Nanobody mutations against 4-oxalocrotonate tautomerase

The target is a bacterial enzyme, 4-oxalocrotonate tautomerase. The nanobody is modelled against a site formed mainly by two helical stretches and their adjoining loops.

Target sequence: MPTTLVEVRRQYSQAEEVGIIDAVHDALVSAFEIPVEDRNVRLIVHEPHRFACSPRHTLPEFYTLVSVDCFAGRSVRAKRKLYTEIVDRLAPFGIPRDHVTINLRESPTENWGYAGGKAACDMDLGFDVNV

Starting nanobody: QVQLVESGGGMVQPGGSLRLSCAASGFTFSEVLMAWVRRAPGKGPEWVSTIGLDGSRTYYADSVKGRFTISRDNAKNTLYLQMNSLKPEDTALYYCARFEYKTGYSGPFGGWYWGQGTQVTVSS

This is the structural model for those sequences.
Amino acid sequence: MPTTLVEVRRQYSQAEEVGIIDAVHDALVSAFEIPVEDRNVRLIVHEPHRFACSPRHTLPEFYTLVSVDCFAGRSVRAKRKLYTEIVDRLAPFGIPRDHVTINLRESPTENWGYAGGKAACDMDLGFDVNV
Amino acid sequence: QVQLVESGGGMVQPGGSLRLSCAASGFTFSEVLMAWVRRAPGKGPEWVSTIGLDGSRTYYADSVKGRFTISRDNAKNTLYLQMNSLKPEDTALYYCARFEYKTGYSGPFGGWYWGQGTQVTVSS
């Protein structure tokens, strides 16, 4: 079950915020083939002085950091698809394709605790992690 | 029921201008993000431009930035696209699209609701 944090340097409208969350979630569903109901994306807006980015960005107010935590085991093909889908789906919100950084952090299922404090390795996950 | 009806397409020479319109009904237009999407012959959908609820925020694909202007009139439930300095590569079927808060759709704009389109052809 991926959990994802989107960090931005500008205040979007509420409609745009929901759209950004949905865009990232839909990319995960498409690329990682997770259940559509596994909706674990959150958004944090930073004051620009608290969130530096490279001066190479021509529109620094649109810089976007996407940190995905997920079970280990996805193929490089699925990861490449995820990166492309995130970038493409964020573009309609004015986010330049080269202003998105995606950090994918994988860990084994024993490092995930949920469902009342159970380790994921001790559970039937109901889906295939190795896509 | 939701309807989006595009109009204003046609044939124009390179360097020409067209203004597209989209009449919206069946939803509260002023509360929805709107966009233009185009589909060139033999290609998939390409995002063109997005406009925020009150029209104050606009975004453009790099291929049209500086040439196209998106606008909306919330009193008339109408979305517009002013297209200037048209090029042959702008030839496409242009769709008015409303953003929907749905999940589970794959590919770009699969979850967007869009109309039947209006054809724009740029050739001499």

One part of the target site runs from the Arg10 to Ser13 loop into a helix bearing Ala15, Glu16, Val18, Gly19, Asp22 and Ala23. The other comprises helical Arg89 and Ala91 and the Pro92 to Gly94 loop, with Val36 and Phe62 completing the surface. All structures and effects here are computed, not measured, and come from comparing how predicted interfaces rate. Each mutant is built on and compared with the reference, the best design so far, which is initially the starting nanobody.

1. What does L53W in CDR2 do? Predicted binding is greatly reduced. The binder's Leu53 only grazes target Ala15, and with tryptophan the nanobody has no reliable placement. The large ring may be hard to accommodate near the start of the target helix.

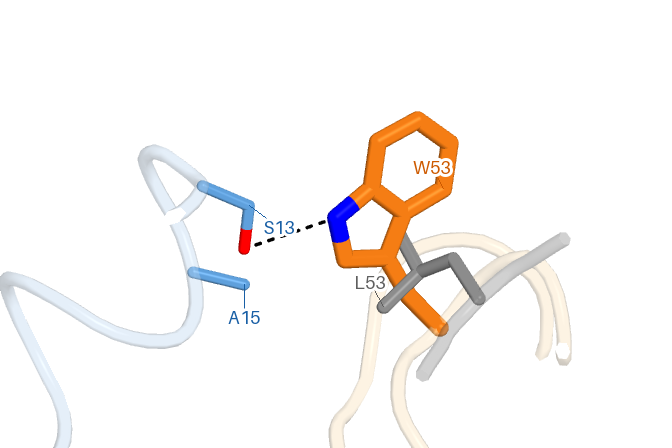
L53W beside target Ser13 and Ala15, with the old side chain gray, the new one orange and target residues blue. Here and below, any dashes link polar atoms that lie close in one sampled model; some don't hold up in repeat predictions, and the text doesn't count them.

2. How does T50I in CDR2 fare? It is predicted to destabilize the complex severely. The binder's Thr50 hydrogen-bonds to the backbone of target Pro92, whereas the mutant's position is uncertain. Isoleucine is similarly branched but has no hydroxyl, so losing that bond is a likely cause.

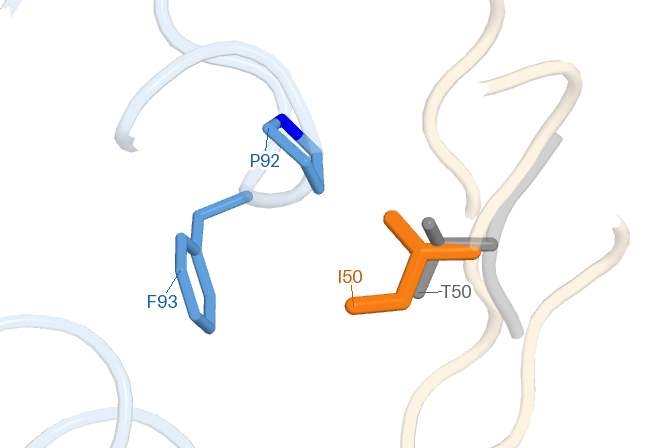
T50I with target Pro92 and Phe93.

3. What follows from R57Y in CDR2? Predicted binding is much weaker. Although close to the like charge of target Arg10, the binder's Arg57 forms a salt bridge with Glu16 and a hydrogen bond to the Gln11 backbone. The mutant cannot be placed with confidence, perhaps because neutral tyrosine cannot replace the charge pair.

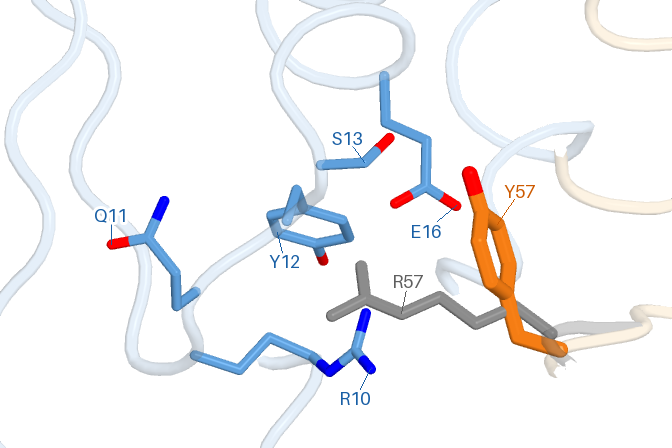
R57Y laid onto the reference pose, with target Arg10 to Ser13 and Glu16.

4. Does Y59N in CDR2 make a difference? It is predicted to impair binding. The binder's Tyr59 hydrogen-bonds to target Arg10 and Glu16 and rests against Glu16, Phe62, Phe93 and Gly94. Asparagine is polar but probably too short to span these partners, and no dependable arrangement emerges for the mutant.

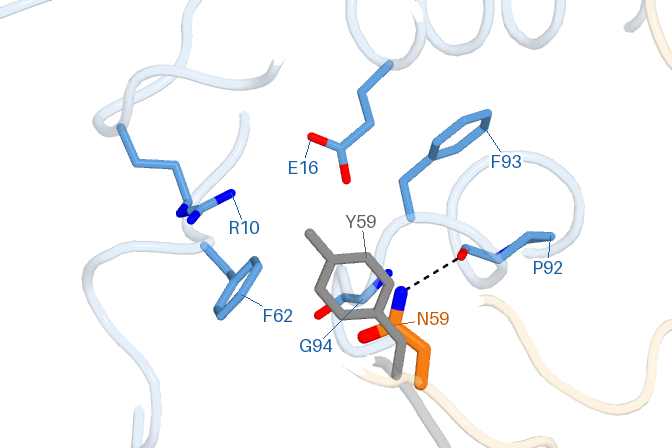
Y59N among target Arg10, Glu16, Phe62 and Phe93.

5. What happens with L53E in CDR2? Predicted binding is greatly improved. Where leucine only brushed target Ala15, the binder's Glu53 packs against it and hydrogen-bonds to Ser13. Binder Leu33 also gains contact with target Phe93. A flexible hydrogen-bond acceptor seems to suit this spot better than leucine or tryptophan, and negative charges are often favorable near the start of a helix. This mutant becomes the reference.

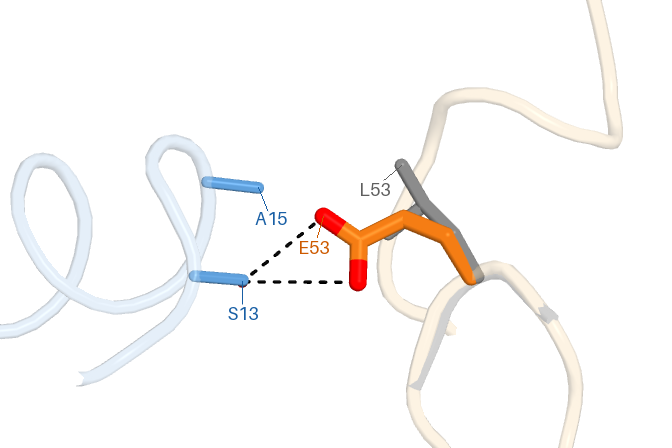
L53E beside target Ser13 and Ala15.

6. With Glu53 in place, what does Y59A do? It sharply reduces predicted binding. In this reference, Tyr59 hydrogen-bonds to target Glu16 and lies against Phe62, Phe93 and Gly94. Alanine has neither ring nor hydroxyl, which plausibly explains why the modelled complex becomes uncertain.

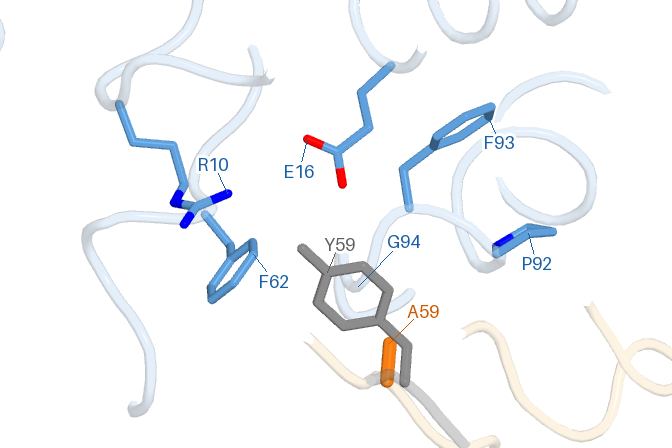
Y59A with target Glu16, Phe62, Phe93 and Gly94.

7. How does the complex respond to F99E in CDR3? The mutation is predicted to destabilize it strongly. The binder's Phe99 covers Val18, Gly19 and Asp22 on the target helix, while the mutant has no well-defined binding mode. Glutamate would bring a negative charge to a partly nonpolar patch beside Asp22, a likely mismatch.

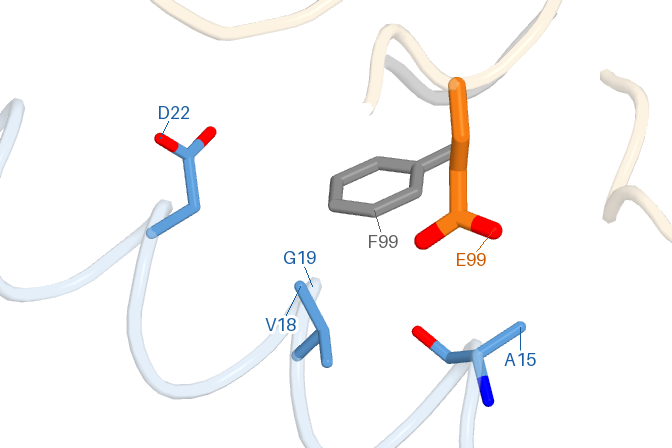
F99E laid onto the reference pose, with target Ala15, Val18, Gly19 and Asp22.

8. What is the effect of Y59K? Predicted binding is far weaker. Lysine could in principle pair with target Glu16, but the nanobody finds no convincing position. A flexible, charged chain apparently cannot stand in for the flat ring that binder Tyr59 sets against target Phe62, Phe93 and Gly94.

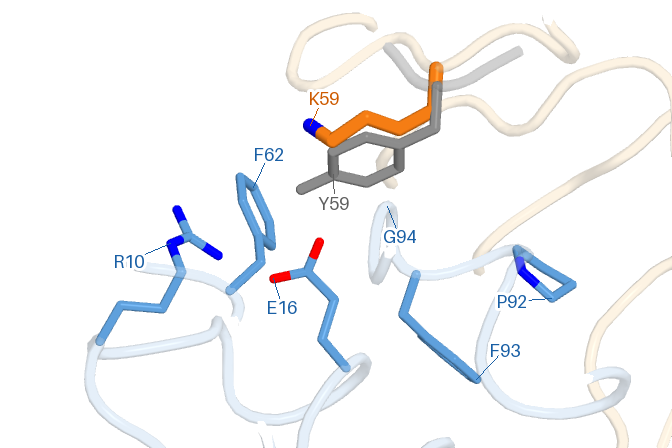
Y59K among target Arg10, Glu16, Phe62 and Phe93.

9. What comes of L33N in CDR1? It is predicted to impair binding severely. The binder's Leu33 touches target Ala15, Glu16 and Phe93, linking both parts of the site. The mutant's placement is unreliable, and since asparagine is close to leucine in size, its polarity is a probable cause.

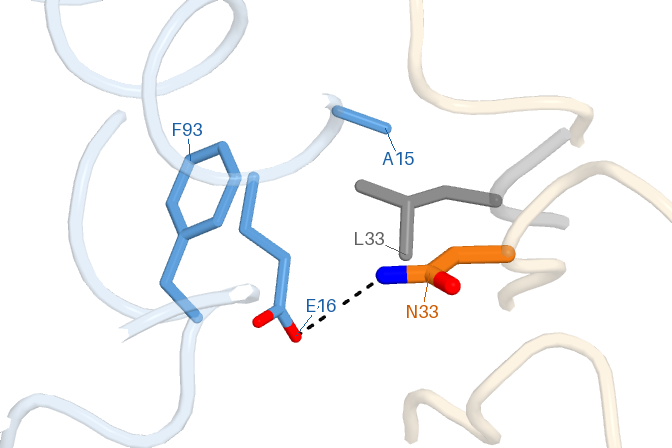
L33N with target Ala15, Glu16 and Phe93.

10. How does F109I in CDR3 compare? Predicted binding is essentially unchanged. The binder's Phe109 leans on target Pro92, whereas isoleucine only skims Arg89. Binder Leu33 also loses target Phe93, Glu53 its bond to target Ser13, and Phe99 its contact with target Asp22. The contacts do not explain why these losses cost so little. The reference keeps Phe109.

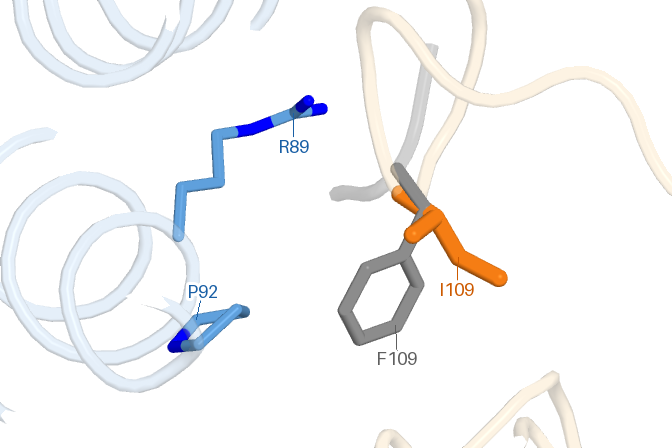
F109I beside target Arg89 and Pro92.

11. What does R57Q do? Predicted binding is heavily reduced. Glutamine makes only glancing contact with target Arg10, giving up the Glu16 salt bridge and the Gln11 backbone bond. Binder Phe99 also loses target Asp22, and Gly107 its backbone bond to target Arg89. Together with R57Y, this suggests that arginine's reach and charge outweigh any repulsion from Arg10.

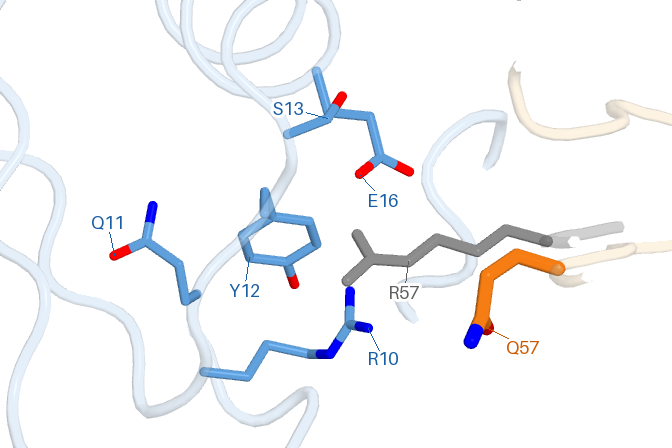
R57Q with target Arg10 to Ser13 and Glu16.

12. Does T103S in CDR3 alter the outcome? Predicted binding stays about the same. The binder's Thr103 hardly reaches target Val36 and Arg39, and serine makes no consistent contact, so the missing methyl group probably contributes little. The mutation is not carried forward.

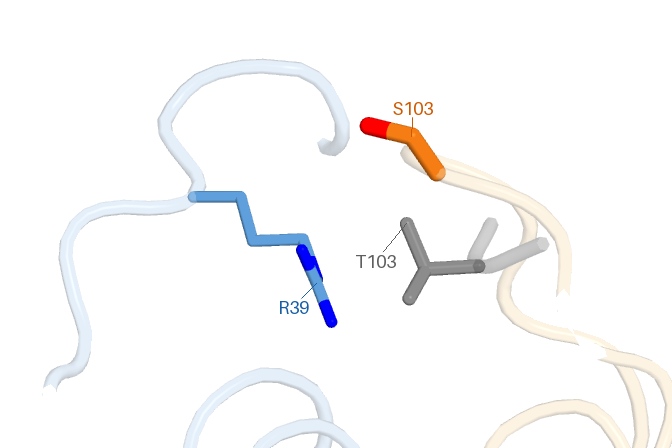
T103S near target Arg39, with the reference binder laid onto the new pose.

13. What about T103R? It leaves predicted binding roughly unchanged. Arginine trades threonine's faint contacts with target Val36 and Arg39 for faint ones with Val36 and Glu37, forming no salt bridge. Binder Phe99 loses target Asp22. Position 103 appears peripheral, and the reference retains threonine.

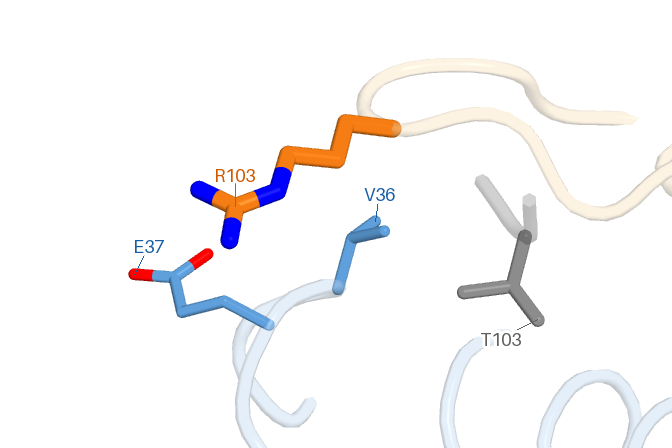
T103R near target Val36 and Glu37, with the reference binder laid onto the new pose.

14. How does F109L fare? Predicted binding is about the same as for the reference. Like isoleucine, leucine gives up target Pro92 and just brushes Arg89, and binder Phe99 again loses target Asp22. The ring at position 109 seems dispensable, but replacing it offers no clear gain, so Phe109 stays.

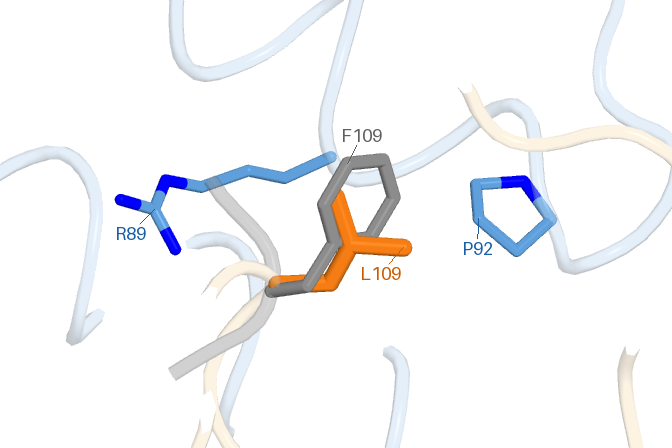
F109L beside target Arg89 and Pro92.

15. What happens with F99I in CDR3? Predicted binding is stronger. Isoleucine leaves phenylalanine's contacts with target Val18, Gly19 and Asp22 and only lightly touches Phe93. However, binder Tyr101 now lies against target Gly19 and Asp22, and binder Trp112 against target Pro92. The benefit may be indirect: a smaller side chain that remains nonpolar, unlike glutamate, could let other CDR3 rings settle onto the target. This mutant becomes the reference.

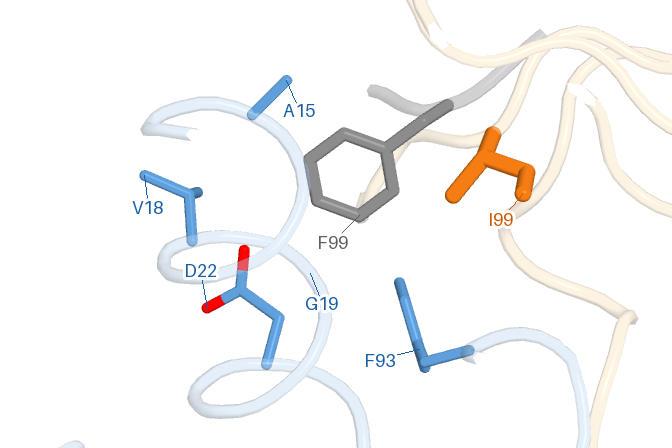
F99I with target Val18, Gly19, Asp22 and Phe93.

16. With Glu53 and Ile99 in place, what does L33V do? It is predicted to destabilize the complex greatly. The binder's Leu33 fits against target Ala15, Glu16 and Phe93, but valine scarcely reaches the first two and misses Phe93. Binder Thr50 gains packing with target Pro92, while Arg57 loses its bond to the target's Gln11 backbone. Read alongside L33N, this suggests that position 33 needs leucine's length as well as its nonpolar character. Leu33 stays.

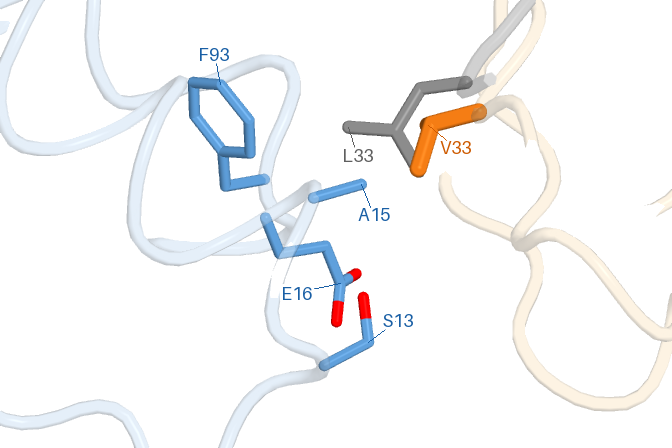
L33V with target Ser13, Ala15, Glu16 and Phe93.

The best design overall carries L53E and F99I. Its predicted binding is much stronger than that of the starting nanobody, though confidence in its modelled interface is moderate.

Final nanobody: QVQLVESGGGMVQPGGSLRLSCAASGFTFSEVLMAWVRRAPGKGPEWVSTIGEDGSRTYYADSVKGRFTISRDNAKNTLYLQMNSLKPEDTALYYCARIEYKTGYSGPFGGWYWGQGTQVTVSS

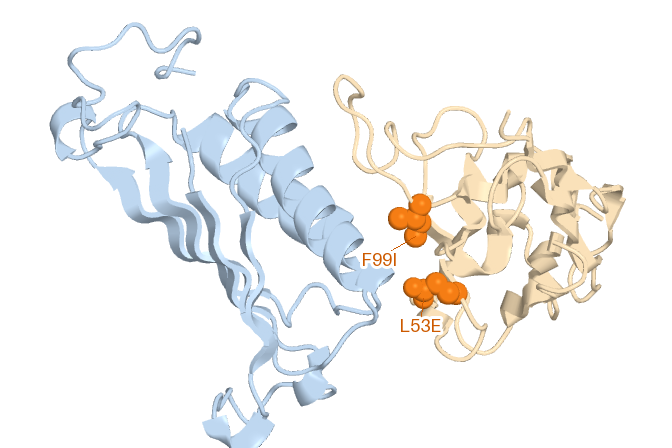
The whole final complex, with the target pale blue, the binder pale orange and the L53E and F99I side chains as orange spheres.

For this target, the predictions favor a CDR2 with well-matched polar groups: a hydroxyl at binder position 50 for the target's Pro92 backbone, glutamate at 53 for Ser13 and Ala15, and arginine at 57 for Glu16 and the Gln11 backbone. Tyrosine at 59 supplies both hydrogen bonds to target Arg10 and Glu16 and a ring against Phe62, Phe93 and Gly94. Elsewhere in the binder, they favor leucine at 33 to bridge the site and a compact nonpolar residue at 99, with Tyr101 and Trp112 providing aromatic packing. Binder Trp47 and the backbone of Gly107 and Pro108 also meet the target, but like Tyr101 and Trp112 they are untested by mutation. Positions 103 and 109 tolerate the replacements tried.

The predictions argue against a bulky ring at 53, losing the hydroxyl at 50 or the charge at 57, nonaromatic residues at 59, a shorter or polar side chain at 33, and a negative charge at 99.